# Substitutions in a minibinder against a RelE/ParE family toxin

The target was a type II toxin-antitoxin system RelE/ParE family toxin from Verrucomicrobiota.

Target sequence: MKIRVELDPQVREFVRALAPEPRKRLREGLRGLEQERGDLKQLEAELAGYVRLRVGGYRVITRFYAEHGHRVARCVFAEKRAVVYELFSEILHGPPGAE

Starting binder sequence: MRSARAVWRAIRDLFLGGRITSRVARALLRLLREAARSPEARRRAYRRFLEVLPDGDPAKDDAWLLVRAWGGDRDEFERRWRRR

Modelled complex:
Amino acid sequence: MKIRVELDPQVREFVRALAPEPRKRLREGLRGLEQERGDLKQLEAELAGYVRLRVGGYRVITRFYAEHGHRVARCVFAEKRAVVYELFSEILHGPPGAE
Amino acid sequence: MRSARAVWRAIRDLFLGGRITSRVARALLRLLREAARSPEARRRAYRRFLEVLPDGDPAKDDAWLLVRAWGGDRDEFERRWRRR
């Protein structure tokens, strides 16, 4: 079973800017998504609907869906564990109380 | 006129488009939260906004829109760019 992996611009730039060794590991992890392989976990609460791929100290926020008979893993955000969830939540939901 | 939501959308679009780093995006989002507290905090935040973005970056054209959304002065914005 093969899934088409798509990287959004932020993810492509993040990977490109890494030092060679973490870049290689992250690319290998992303390639594994083609077979739905890797340390995957469904996210909950304000991030429900997303799945995160863990590669060492990095997290890649991903969305899986079907498109005309093909499965797609769209990687929408990548960062270090310490930053990823808070920042992505702020990016998705905006400032509290702003409506 | 301009709202915190409009500014947030601009930051989101720049960040998800890969045009600013997560460090810059976090700084801008923090300034946005501060700006919501008072008109004085908003003016301070917009000045800091201009310092966070690199000179010559195309995102500075978008930064003018953010400055305007926060109630900034176009003449002040241009003076800051040309201060040397």

Binding was never measured; all structures and outcomes described here are computed predictions.

## 1. Variant A4Y

The prediction for A4Y was that it would compromise binding relative to the starting design, the first incumbent. Ala4, in binder helix 1, had made no consistent contact with the target, yet with tyrosine there the binder could not be placed reliably. No lost contact explained this, although the larger ring may have been hard to accommodate.

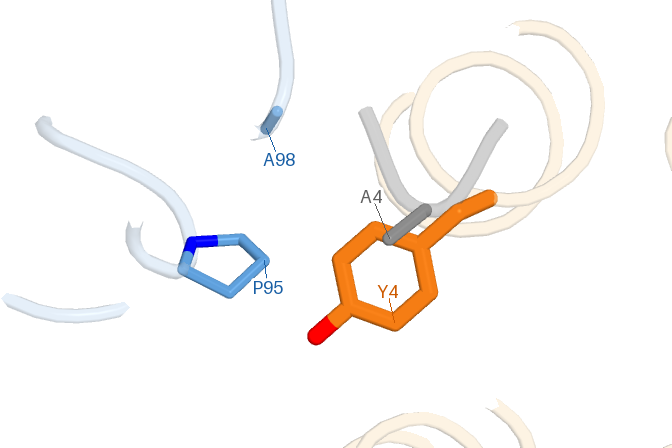
Close-up of A4Y with target Pro95 and Ala98, showing the old side chain in gray, the new one in orange and target residues in blue. Dashes in these pictures mark polar contacts in a single prediction; a bond that most other predictions lack is treated as absent in the text.

## 2. Variant S22K

Predicted affinity for S22K declined steeply from that of the incumbent. Ser22, in binder helix 2, had hydrogen-bonded to target Glu79 and rested against it, whereas the lysine variant had no well-defined binding mode. Lysine can pair with glutamate in principle, so the result suggested that a short, close-fitting side chain mattered more here than complementary charge.

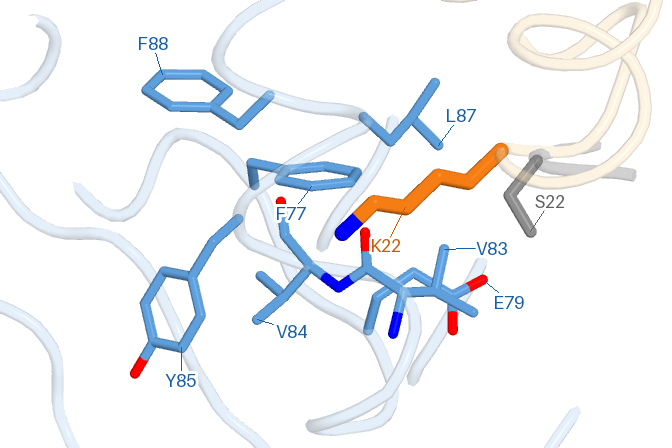
S22K overlaid on the earlier pose, with target residues including Phe77, Glu79, Val83 and Leu87.

## 3. Variant L16K/L29A

L16K/L29A was likely, relative to the incumbent, to be highly detrimental to binding. Binder Leu16 had lain against target Ile91 and formed a backbone-to-backbone hydrogen bond with target Gln10, while binder Leu29 had contacted target Glu90. The variant's placement was uncertain. Either a charge beside the nonpolar isoleucine or the packing lost with alanine could have been responsible.

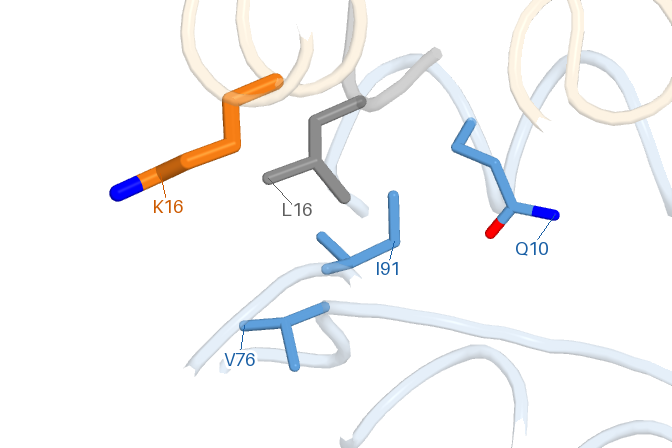
L16K overlaid on the earlier pose, with target Gln10, Val76 and Ile91.

## 4. Variant R5K/L16I

In short, R5K/L16I was expected to bind much worse than the incumbent. Binder Arg5 had touched target Glu99 and hydrogen-bonded to its backbone, and binder Leu16 had met target Ile91. Although charge and hydrophobicity were conserved, no dependable complex emerged. Shape may have mattered, since lysine lacks arginine's guanidinium group and isoleucine branches closer to the backbone than leucine, but the two effects were not separated.

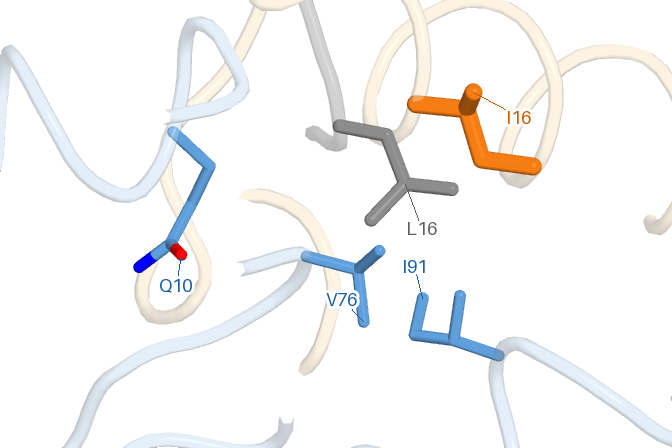
L16I superimposed on the earlier pose, alongside target Gln10, Val76 and Ile91.

## 5. Variant R5N/R12E

For R5N/R12E versus the incumbent, modelled binding was far weaker. Binder Arg5 and Arg12 had reached target Glu99 and Ile91, respectively, and the variant had no clear position on the target. Both side chains became shorter, and helix 1 lost positive charge while gaining an acid. That plausibly suited a target segment bearing Glu90 and Glu99 poorly.

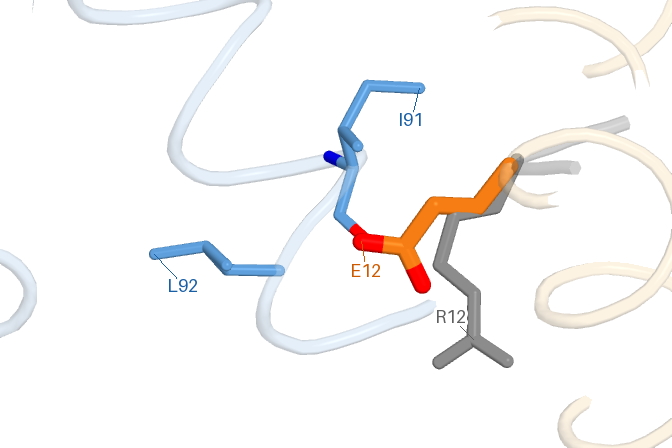
R12E overlaid on the earlier pose, with target Ile91 and Leu92.

## 6. Variant W8S/G17M

Introducing W8S/G17M was predicted to compromise binding severely compared with the incumbent. Binder Trp8 had hydrogen-bonded to the backbone of target Glu90 and spread across Ile91, His93, Gly94 and Pro95, while binder Gly17 had only grazed target Pro9. The variant's binding mode was unresolved. Serine could hardly cover the surface of an indole ring, although added bulk at binder position 17 may also have contributed.

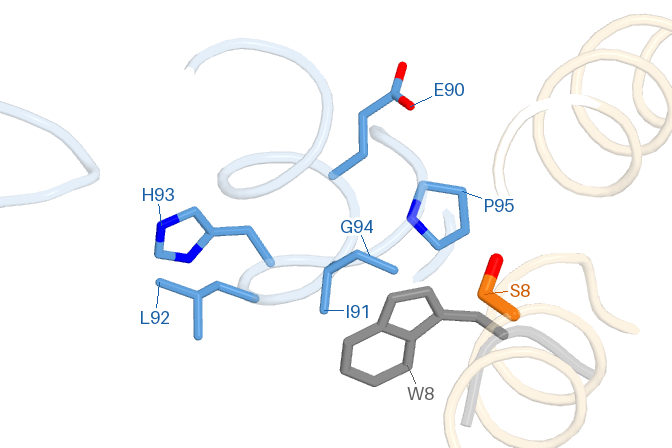
W8S superimposed on the earlier pose, with target residues Glu90 through Pro95.

## 7. Variant R26L/L32Y

Computed affinity for R26L/L32Y showed a decline from the incumbent. In binder helix 2, Arg26 had lain along target Val83 and Leu87, and Leu32 had made marginal contact with target Pro95. The variant could not be positioned with confidence. Arginine's long aliphatic stem may have reached this nonpolar patch better than leucine, or the tyrosine may have crowded its surroundings.

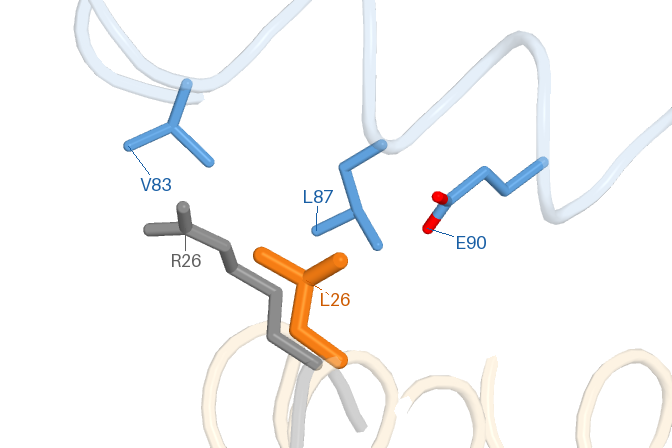
R26L overlaid on the earlier pose, with target Val83, Leu87 and Glu90.

## 8. Variant W8F/R33Y

Relative to the incumbent, W8F/R33Y was predicted to be strongly detrimental to binding. Both binder residues had engaged target Glu90, Trp8 by a hydrogen bond to its backbone and Arg33 by a salt bridge. No reliable arrangement was obtained for the variant. Phenylalanine lacks the indole NH donor and tyrosine carries no positive charge, so a lost hold on this glutamate was a reasonable explanation.

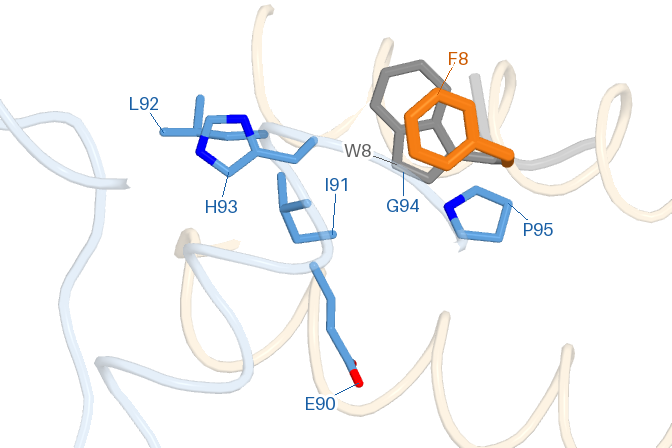
W8F overlaid on the earlier pose, with target residues Glu90 through Pro95.

## 9. Variant R42S/A59R

In brief, the prediction for R42S/A59R was better binding, and this variant became the incumbent. Neither binder position 42, in helix 3, nor position 59, in a loop, contacted the target consistently before or after substitution. The contacts therefore did not explain the gain, and neither substitution could be credited alone. Both were carried forward.

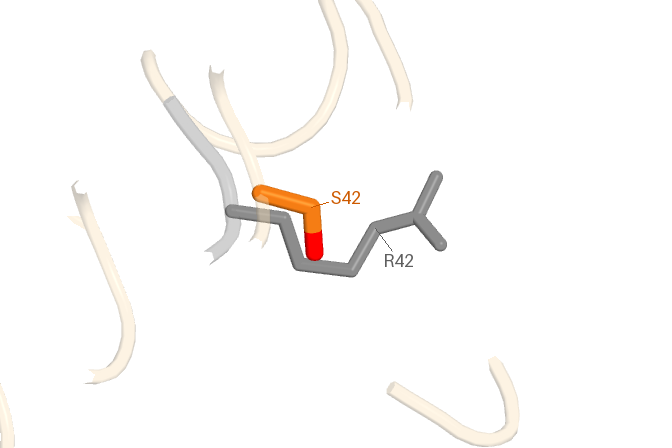
Close-up of R42S, with no target residue near enough to be drawn.

## 10. Variant F15L

Against the new incumbent, F15L gave stronger predicted binding and was retained. Phe15, in binder helix 1, had contacted target Gln10, Phe77, Leu87 and Ile91. Leu15 kept the hydrophobic partners and no longer met the polar Gln10. A smaller aliphatic side chain may have fitted this nonpolar patch more comfortably than a rigid aromatic ring.

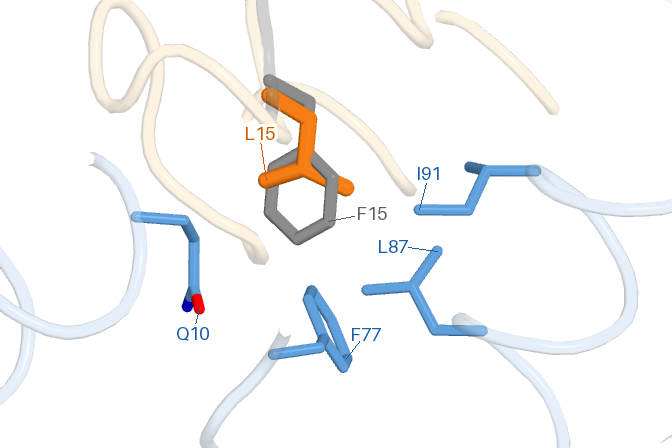
Close-up of F15L with target Gln10, Phe77, Leu87 and Ile91.

## 11. Variant R5H

Adding R5H to the incumbent, now F15L/R42S/A59R, was expected to compromise binding. In that design binder Arg5 only brushed target Glu99, and His5 made similarly faint contact with target Ala98 instead. Such light contacts explained little, but the shorter, mostly neutral histidine may have given up some attraction to the acidic end of the target chain.

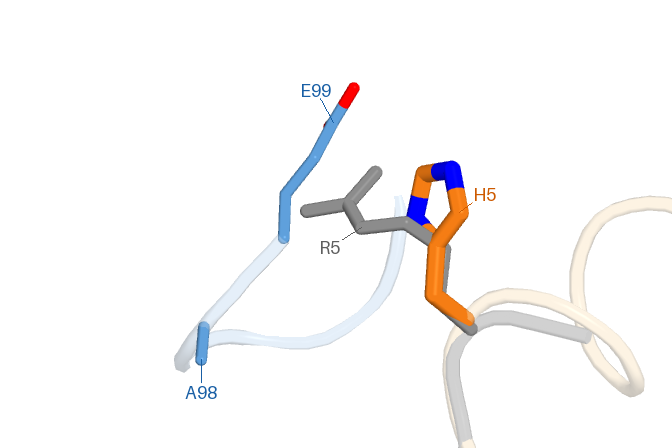
Close-up of R5H with target Ala98 and Glu99.

## 12. Variant R12K

Modelled affinity for R12K fell below that of the incumbent. Binder Lys12 rested against target Ile91 just as Arg12 had, so the contacts did not account for the difference. The result suggested that positive charge alone was insufficient to replace arginine at this position.

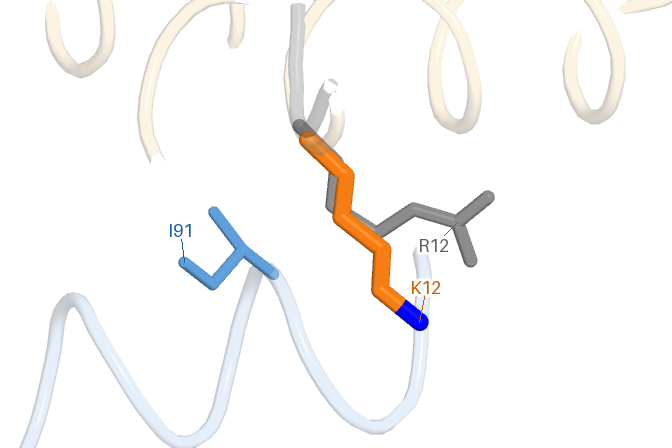
Close-up of R12K with target Ile91.

## 13. Variant L16Y/S22K

L16Y/S22K was predicted to be very detrimental to binding relative to the incumbent. Binder Leu16 had engaged target Gln10 and Ile91, and binder Ser22 had hydrogen-bonded to target Glu79, but the variant gave no trustworthy complex. S22K alone had caused a large predicted loss in the starting design and may have sufficed again, leaving the tyrosine's effect unknown.

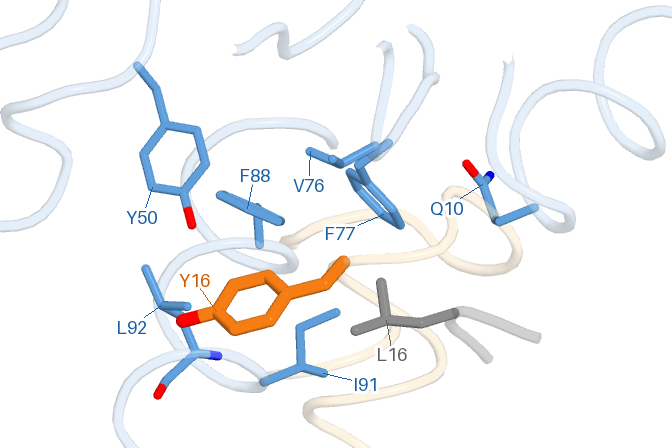
L16Y overlaid on the earlier pose, with target residues including Gln10, Val76, Phe77 and Ile91.

## 14. Variant R12H/L15H

Put simply, R12H/L15H was expected to bind far worse than the incumbent. Binder His12 still met target Ile91, but binder His15 kept only target Phe77, losing Leu87 and Ile91. Binder Leu16 gained contact with target Phe77. Meanwhile, target Glu90 lost its backbone hydrogen bond from binder Trp8, its packing with binder Leu29 and its salt bridge with binder Arg33.

A polar imidazole in the hydrophobic patch may have shifted the binder enough to loosen these other interactions, although His12 could have shared responsibility.

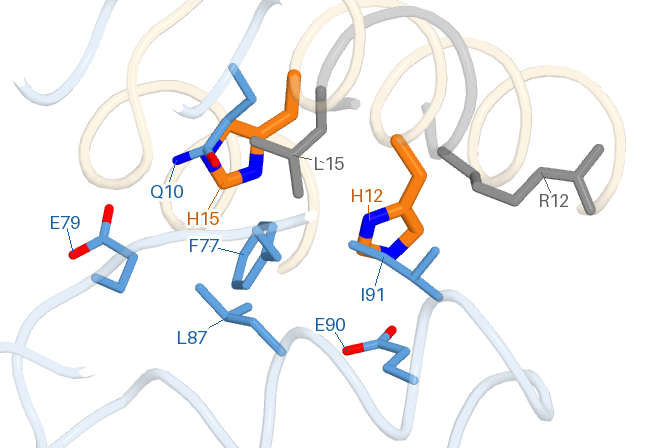
Close-up of R12H/L15H with target Gln10, Phe77, Glu79, Leu87, Glu90 and Ile91.

## 15. Variant L29I

For L29I versus the incumbent, computed binding was weaker. Binder Leu29 had sat against target Glu90, whereas Ile29 only skimmed target Leu87, Glu90 and Ile91. New packing between binder Trp8 and target Glu90 evidently did not compensate. Isoleucine holds its bulk nearer the backbone and favors helices less, either of which could have loosened the fit of helix 2.

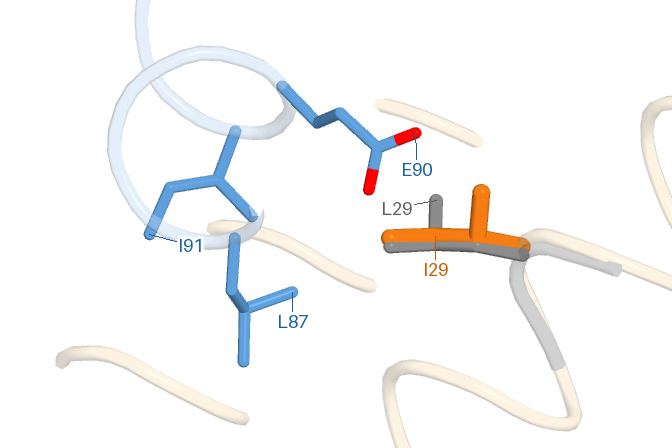
Close-up of L29I with target Leu87, Glu90 and Ile91.

## 16. Variant A36R/P58V

Introducing A36R/P58V was predicted to improve binding over the incumbent, and both substitutions were kept. Ala36, in binder helix 2, had lacked any persistent target contact, but Arg36 hydrogen-bonded to the backbone of target loop residues Pro96 and Gly97. Binder loop position 58 made no stable contact as either proline or valine. Arginine's reach and donor groups suit exposed backbone carbonyls, making the new bonds a plausible contributor, but neither substitution was tested alone.

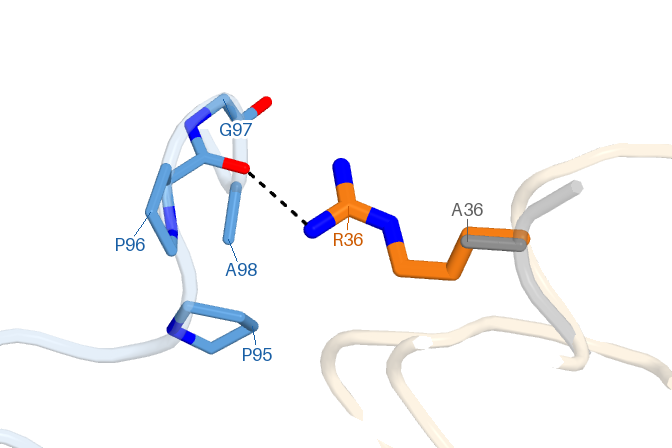
Close-up of A36R with target Pro95, Pro96, Gly97 and Ala98.

## The best design and the target's preferences

The best design carried F15L/A36R/R42S/P58V/A59R. Its predicted binding was far better than that of the starting design, and its interface was modelled with confidence.

Final binder sequence: MRSARAVWRAIRDLLLGGRITSRVARALLRLLREARRSPEASRRAYRRFLEVLPDGDVRKDDAWLLVRAWGGDRDEFERRWRRR

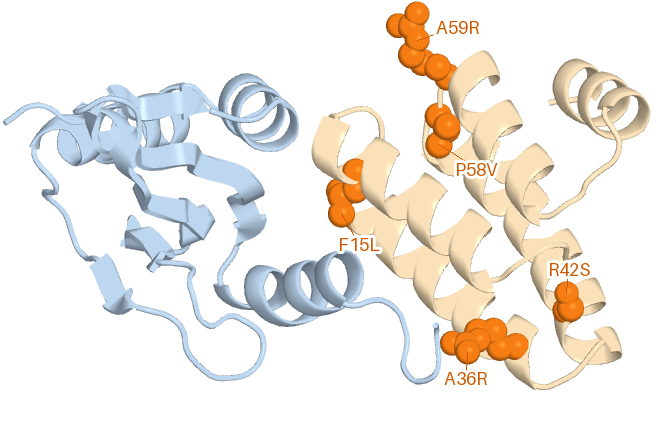
The whole final complex, with the target in pale blue, the binder in pale orange and side chains that differ from the start as orange spheres.

The predictions favored a binder that covered the nonpolar target surface formed by Phe77, Val83, Leu87 and Ile91. Leucine was preferred to phenylalanine at binder position 15, supported by binder Leu16 and the long side chains of Arg12 and Arg26. Binder Trp8 supplied a broad ring against target Ile91, Gly94 and Pro95, together with a hydrogen bond to the backbone of target Glu90.

Around this patch, the favored design met target Glu79 with the small hydroxyl side chain of Ser22, and target Glu90 with the packing of Leu29 and the positive charge of Arg33. Binder Arg5 and Arg36 reached the target's terminal loop. Evidence for binder positions 8, 16, 26, 33 and 36 came only from paired substitutions, so their individual requirements were less certain.

The predictions disfavored tyrosine at binder position 4, histidine at 5 and especially lysine at 22, as well as combinations that removed Trp8 or put polar side chains at 15 or 16. Even the conservative R12K and L29I lowered predicted binding, suggesting that this target called for particular side-chain shapes as well as suitable charge and hydrophobicity.